**Scientist:** The target is a pyridoxamine 5'-phosphate oxidase family protein from Rhodococcus: MTMTAQDPAFSLADCIRLLRSVSVGRVVFTENALPALRPVTFAAVAGEVVIPADGVWSERFDGEFLAFEADGIDLSARNGWSVVVMGRATHLSFSDSVARFHDRTTVPWSIPSGTCHLVIDMEQVTGRRVTLMAVDVE

The starting minibinder is: MSEKEKAKEVLKRVIEIIKKSGGDNEKIYEKIQDDDFLLDFVEEAMQKYGFKSLREGFSYLVNELKKILES

In silico complex, binder last:
């Protein structure tokens, strides 16, 4: 019991606000019985984490329970935040992606032909403030 | 604020959102997501009523109010 008492959790509203303040995070998954992660573009939209993806990758995770993490670091203050979203993932085909996002201002990217999405439902949302060890810079 | 007063405020906010959004569920959910008071309410409801996700909570709240507005 050494670390959790010093970094109080963010409220859900704070977590959503933090997620909406950045556009890059990482998906956490299992590959060949080992943990893996991939950096991705994302947006927190209508209770979901929305990730533009190629179809092969997004289809791989359809129906899977995944974790997603985003963070923001203030390099000068050596602190920041981390938000983890866990939930069921759904593959969205190109046509479904266009139907859901094209005529709305909810995602900050265009949807070129063939672009699919991976969507992670917000079943669990946990945020932590982080404090980072200072490092010497040349 | 009492539970009854809280419920009335939730209804007022969601009704306004539904009307402003033309009944478009995705726009409604985004506006609920951006309202701290409604988010706190949905989080409490998830714990009390066993919604699996934030979006499931949004959907329940909206669908119940749409039924009331259509009756």
């Amino acid at each position: 019991m050494t670390m959790t008492a010093q970094d109080p959790a963010f409220s859900l509203a704070d977590c959503i606000r933090l997620l909406r303040s950045v556009s890059v995070g990482r998906v956490v998954f299992t590959e060949n019985a080992l943990p893996a992660l991939r950096p991705v573009t994302f947006a927190a939209v209508a209770g979901e984490v929305v990730i533009p993806a190629d179809g092969v990758w997004s289809e791989r995770f359809d129906g899977e329970f995944l974790a997603f993490e985003a963070d923001g670091i203030d390099l000068s203050a050596r602190n920041g935040w981390s938000v983890v979203v866990m939930g069921r993932a759904t593959h969205l085909s190109f046509s479904d992606s266009v139907a859901r996002f094209h005529d709305r201002t909810t995602v900050p990217w265009s949807i070129p032909s063939g672009t699919c999405h991976l969507v992670i439902d917000m079943e669990q949302v946990t945020g932590r403030r982080v404090t980072l060890m200072a490092v010497d810079v040349e | 604020m009492s539970e009854k007063e809280k419920a009335k405020e939730v209804l007022k906010r969601v009704i306004e959102i539904i009307k402003k959004s033309g009944g478009d569920n995705e726009k409604i959910y985004e506006k609920i997501q951006d309202d701290d008071f409604l988010l706190d309410f949905v989080e409490e409801a998830m714990q009390k009523y066993g919604f699996k996700s934030l979006r499931e909570g949004f959907s329940y709240l909206v669908n119940e109010l749409k039924k009331i507005l259509e009756s």

Where do they meet?

**Colleague:** The binder covers a largely nonpolar patch formed by target L12, A13, I16, M122 and the stretch from A44 to G47. Around it, target R17, R20, E48, R100 and R104 form salt bridges with the binder. The structures are predicted, and every verdict on binding is computed from their interfaces rather than measured.

**Scientist:** Each trial makes a swap in the incumbent, the best binder so far. What does Q33M do in helix 2?

**Colleague:** It is predicted to bind more tightly and becomes the incumbent. Glutamine rests against target I16 and A46 and hydrogen-bonds to the backbone of A44, A46 and G47. Methionine gives up those bonds but lies against all four residues, suggesting that nonpolar coverage is worth more here.

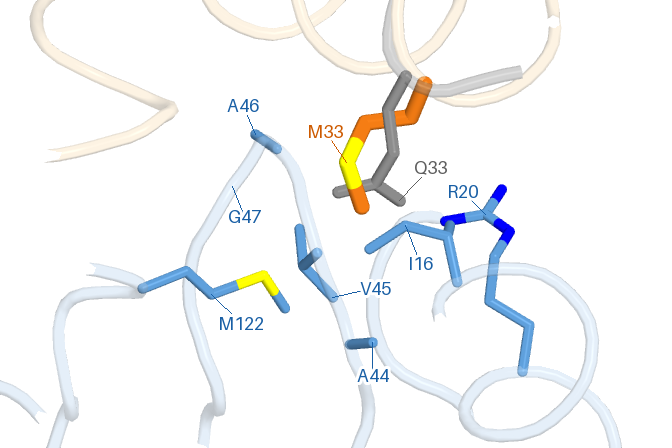
Q33M near target I16 and A44 to G47, with the old side chain gray, the new one orange and target residues blue. The close-ups each come from a single predicted structure, whose polar contacts are dashed; the text follows the consensus of the predictions, so the two can differ.

**Scientist:** What about Y29L, a turn earlier in that helix?

**Colleague:** The modelled interface deteriorates sharply, so Y29 stays. Both side chains contact target A46. Leucine may be a poor substitute for a broad, flat ring against so small a residue, but the contacts alone don't explain the loss.

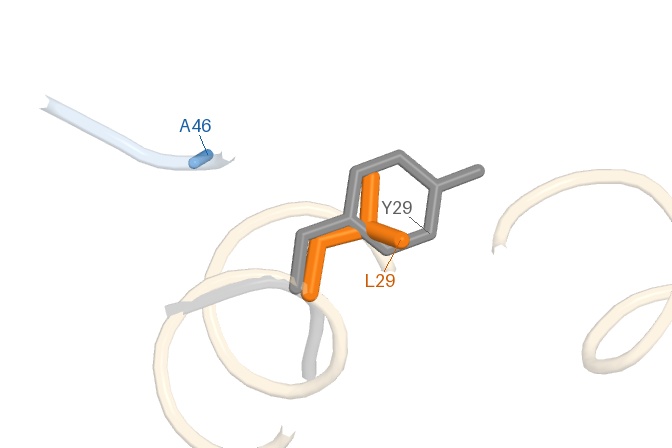
Y29L beside target A46.

**Scientist:** And F58Y, in helix 4?

**Colleague:** It is predicted to bind much more weakly and is dropped. Phenylalanine sits against target A46, whereas tyrosine only grazes A46 and G47, and binder E30 loses its contact with target V45. The added hydroxyl may be hard to accommodate there.

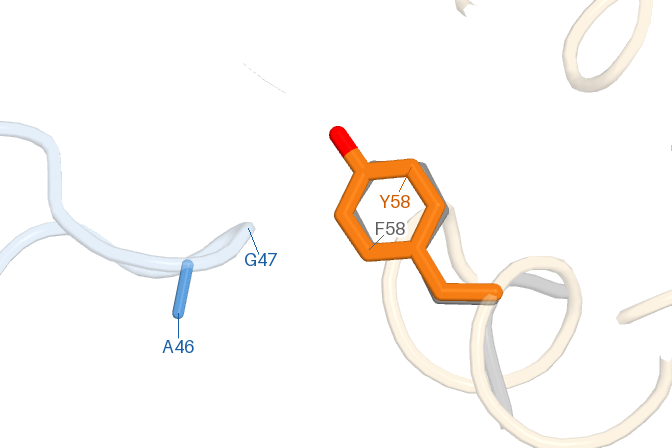
F58Y with target A46 and G47.

**Scientist:** How does L54N fare, also in helix 4?

**Colleague:** It is predicted to be severely damaging, and L54 remains. Leucine nestles against target L12 and M122, and its backbone hydrogen-bonds to that of M122. The asparagine variant cannot be placed reliably, so its contacts are unknown, though a polar amide plausibly suits these greasy neighbours poorly.

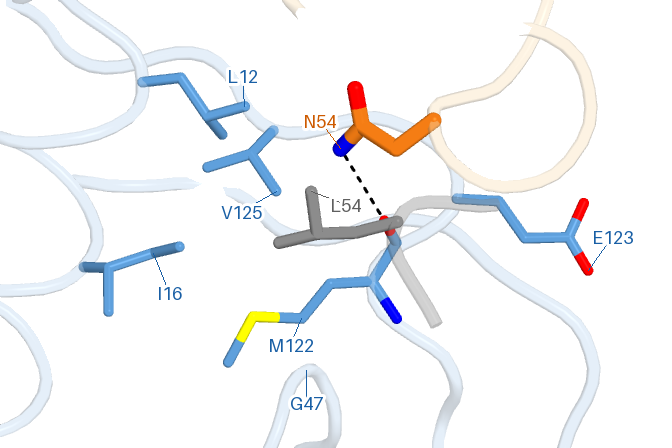
L54N with target L12, I16, G47 and M122.

**Scientist:** What happens with L39T, in helix 3?

**Colleague:** Predicted binding is far weaker, so leucine is kept. L39 touches target A13 and I16, while threonine touches L12 and A13. The shorter, more polar side chain no longer reaches I16, which probably leaves the nonpolar patch less well covered.

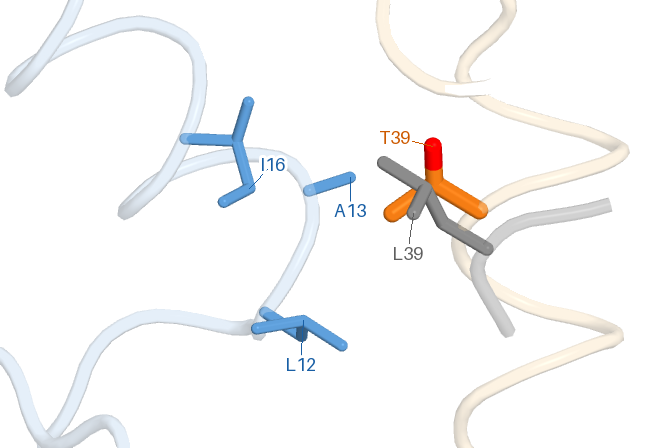
L39T among target L12, A13 and I16.

**Scientist:** And D34Q, in helix 2?

**Colleague:** The modelled interface improves, and Q34 joins M33 in the incumbent. Aspartate forms a salt bridge with target R20, which glutamine merely brushes. Elsewhere, binder E43 gains a hydrogen bond to the backbone of target L12, and binder R55 gains contact with target G47. Releasing the bridge may let the binder settle better.

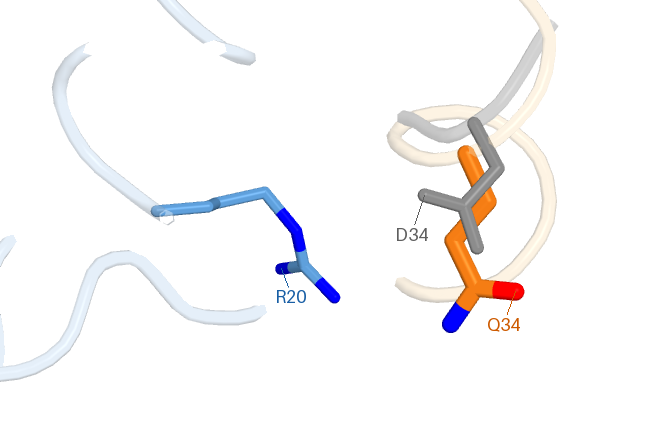
D34Q beside target R20.

**Scientist:** What does Y29L do with Q34 present?

**Colleague:** It is again predicted to bind much more weakly and is discarded. Leucine keeps the contact with target A46, and binder Q34 now meets target R20, but binder M33 loses target A44 and V45, and binder R55 loses target G47. The tyrosine ring may help seat the surrounding interface.

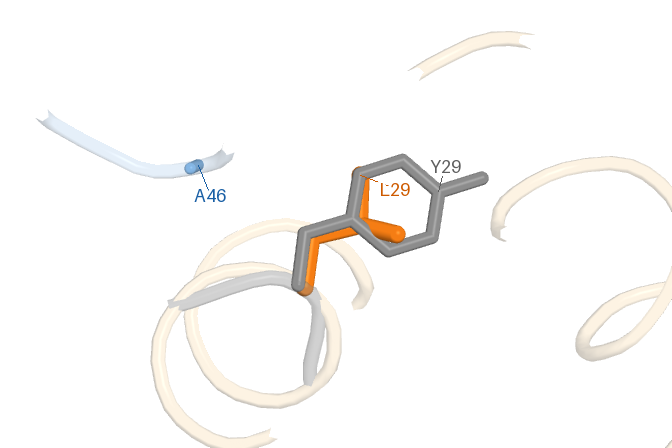
Y29L in the Q34 design, next to target A46.

**Scientist:** How about R55A, in helix 4?

**Colleague:** The modelled interface deteriorates greatly, so R55 stays. Arginine forms a salt bridge with target E48, lies against G47 and E48, and hydrogen-bonds to the A46 backbone. Alanine only skims target A46, G47 and D121, although binder F58 gains contact with A46. Arginine's interactions apparently outweigh any repulsion from nearby target R100.

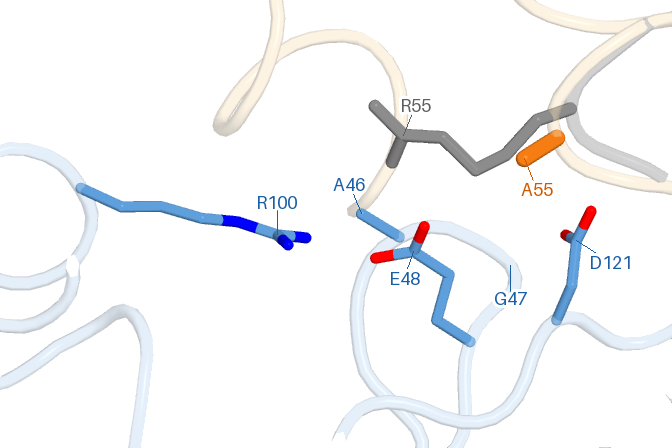
R55A with target A46, G47, E48, R100 and D121.

**Scientist:** Back in helix 2, what about M33E?

**Colleague:** It is predicted to bind more weakly, and methionine is retained. M33 spans target I16 and A44 through G47. Glutamate lies against just I16 and A46, while adding a salt bridge to R20 and hydrogen bonds to the A46 and G47 backbone. Binder E30 and E43 lose their hydrogen bonds to the target backbone. Putting a charge in this patch probably costs more than the new bonds repay.

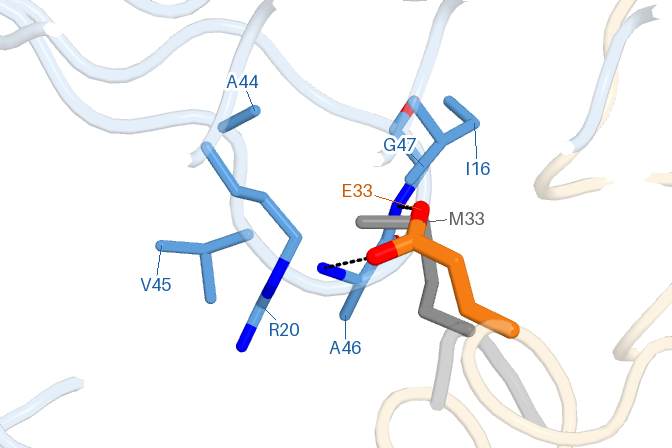
M33E near target I16, R20 and A44 to G47.

**Scientist:** And M46Q, in the binder's helix 3?

**Colleague:** It is predicted to be tolerated, with no real change, so the incumbent stands. Either side chain scarcely reaches target E123, which suggests a peripheral position.

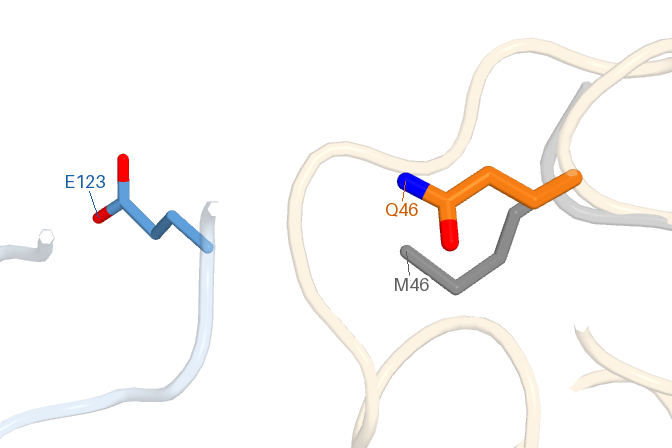
Binder swap M46Q beside target E123.

**Scientist:** What does D36Q do in the same helix?

**Colleague:** The modelled interface deteriorates, and D36 stays. Both residues touch target A13, but neutral glutamine loses the salt bridge to target R17. Binder E43 also loses its hydrogen bond to target L12. The negative charge seems useful here.

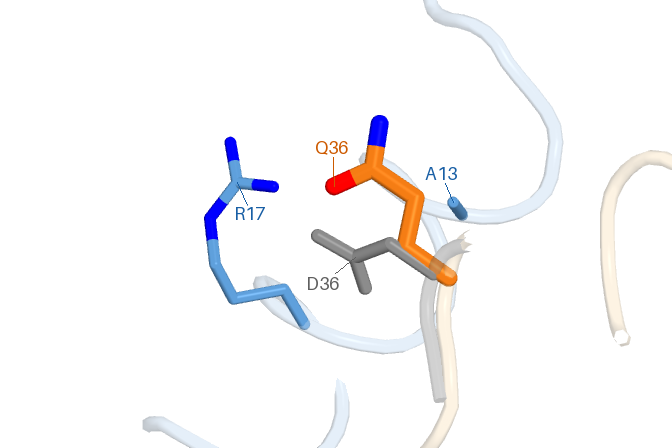
D36Q with target A13 and R17.

**Scientist:** Further along helix 3, how does E43F fare?

**Colleague:** It is predicted to be damaging and is not kept. Glutamate rests on target L12 and hydrogen-bonds to its backbone. Phenylalanine preserves the contact but cannot make that bond, a likely reason for the decline. Binder R55 also loses touch with target G47.

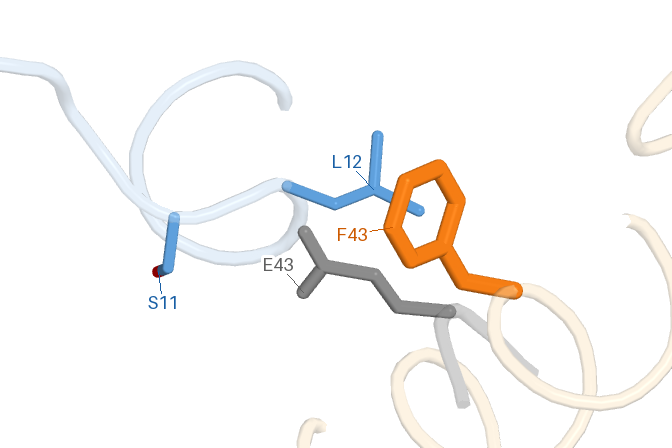
E43F beside target S11 and L12.

**Scientist:** And E43V?

**Colleague:** It is predicted to bind far more weakly, so E43 remains. Valine likewise touches target L12 without the hydrogen bond, and binder D36 loses contact with target A13. Valine's short reach and low helix propensity might explain why it fares worse than phenylalanine.

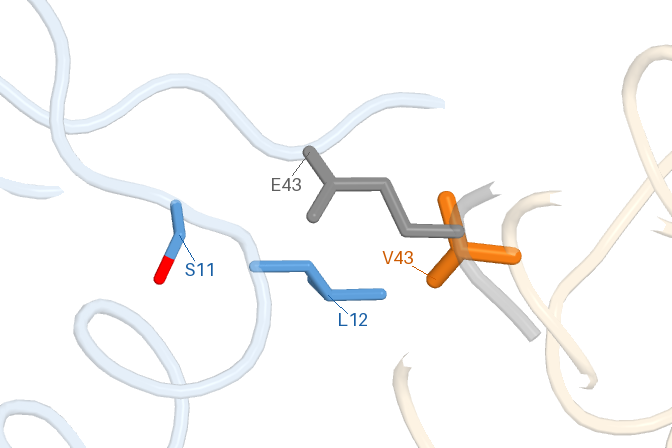
E43V beside target S11 and L12.

**Scientist:** Returning to binder position 36, what about D36L?

**Colleague:** Predicted binding weakens, and the swap is dropped. Leucine maintains contact with target A13 but has no salt bridge to R17, and binder L54 loses target L12. Both a polar and a nonpolar replacement fall short, which points to aspartate's charge.

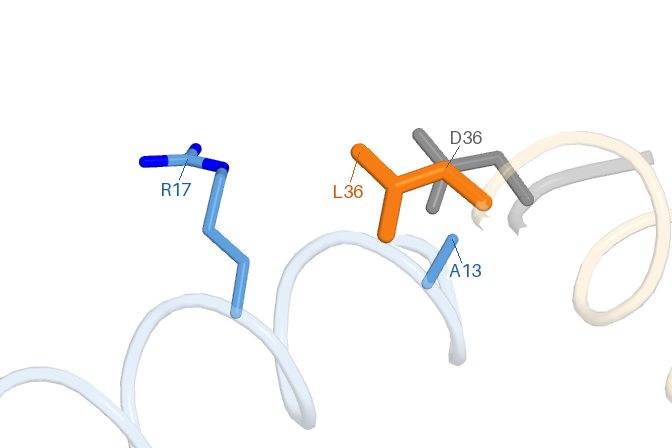
D36L with target A13 and R17.

**Scientist:** What happens with L54I, in helix 4?

**Colleague:** The modelled interface holds about level, so the incumbent keeps leucine. Isoleucine retains the contacts with target L12 and M122 and the backbone hydrogen bond to M122, and adds G47. Set beside asparagine, this suggests that nonpolar bulk matters more than exact branching.

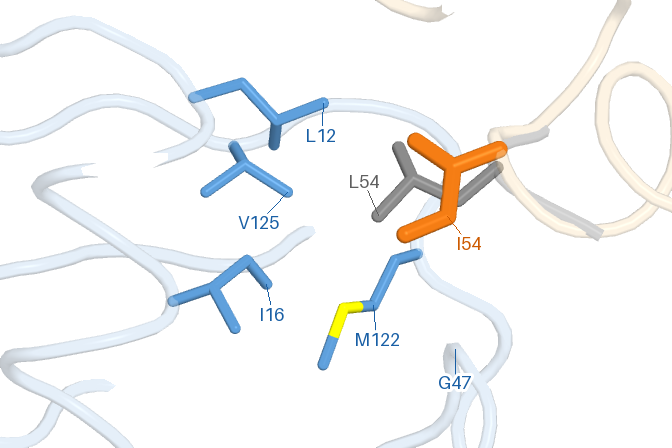
L54I among target L12, I16, G47 and M122.

**Scientist:** And M33F, in helix 2?

**Colleague:** It is predicted to be tolerated without a gain, and M33 stays. Phenylalanine covers the same target residues as methionine and also reaches M122. Binder Q34 gains contact with target R20, while binder E43 loses its hydrogen bond to target L12, so the changes may cancel.

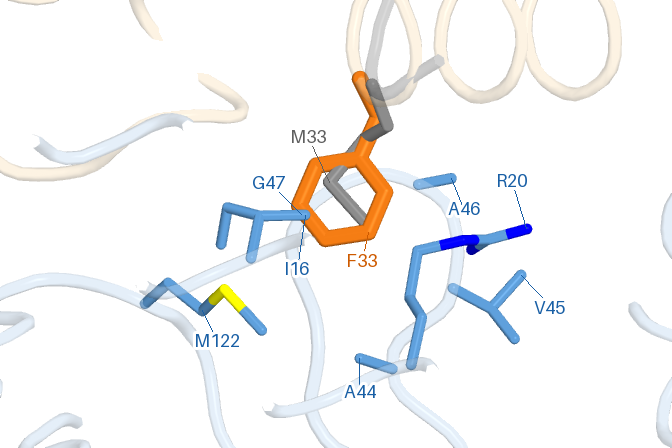
M33F near target I16, A44 to G47 and M122.

**Scientist:** How does F58M fare, in helix 4?

**Colleague:** It is predicted to be advantageous and enters the incumbent. By now F58 only grazes target A46 and G47, and methionine does the same, so the contacts don't explain the gain. A flexible side chain may fit more easily than either aromatic ring.

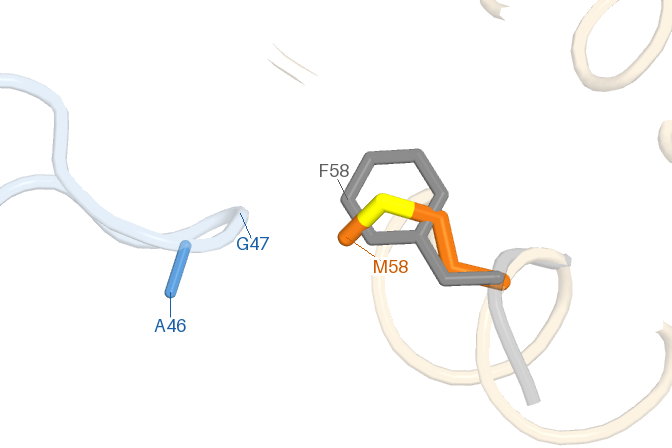
F58M with target A46 and G47.

**Scientist:** What about E26Y, in helix 2?

**Colleague:** It is predicted to bind more weakly, so E26 is kept. Glutamate forms a salt bridge with target R100 and leans on R104. Tyrosine spreads across target V45, A46, R100, F101 and T106, but the bridge is gone. Binder K27 also loses target R104, and binder R55 loses its hydrogen bond to target A46. Wider contact apparently cannot replace those interactions.

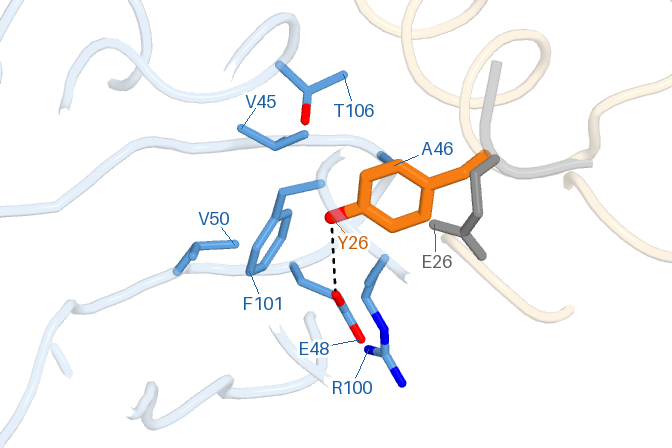
E26Y among target V45, A46, R100, F101 and T106.

**Scientist:** Which design is best overall?

**Colleague:** The one carrying Q33M, D34Q and F58M. It is predicted to bind much more tightly than the start, with a confidently modelled interface. Its sequence is: MSEKEKAKEVLKRVIEIIKKSGGDNEKIYEKIMQDDFLLDFVEEAMQKYGFKSLREGMSYLVNELKKILES

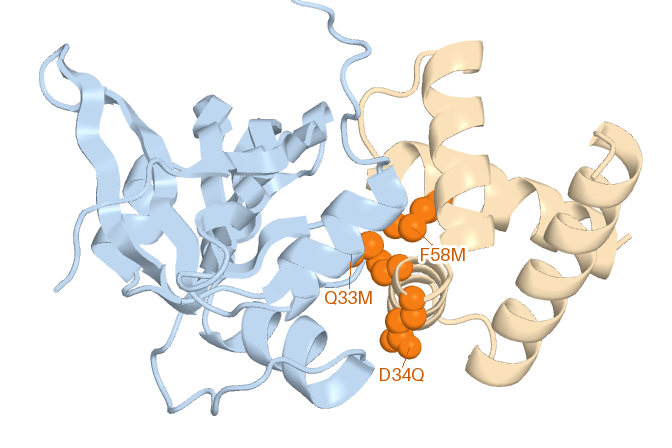
The final complex, with the target pale blue, the binder pale orange and the Q33M, D34Q and F58M side chains as orange spheres.

**Scientist:** So what does this target want from a binder?

**Colleague:** The predictions favor nonpolar cover over target A13, I16, M122 and A44 to G47. On the binder, that means methionine or phenylalanine at 33, tyrosine at 29, leucine at 39, and leucine or isoleucine at 54, whose backbone pairs with target M122. Methionine is preferred to either ring tried at 58.

Around that centre, they favor specific polar partners: binder E26 for target R100, binder R55 for target E48 and the A46 backbone, and binder E43 for the backbone of target L12. Binder D36 is also preferred, although its bridge to target R17 is absent from the final model. Not every salt bridge earns its place, since neutral glutamine does better than aspartate at binder position 34.

The predictions argue against polar or charged side chains at binder positions 33, 39 and 54, leucine at 29 and tyrosine at 58. They also discourage trading the charged residues at 26, 36, 43 and 55 for neutral ones, even when the replacement touches more of the target.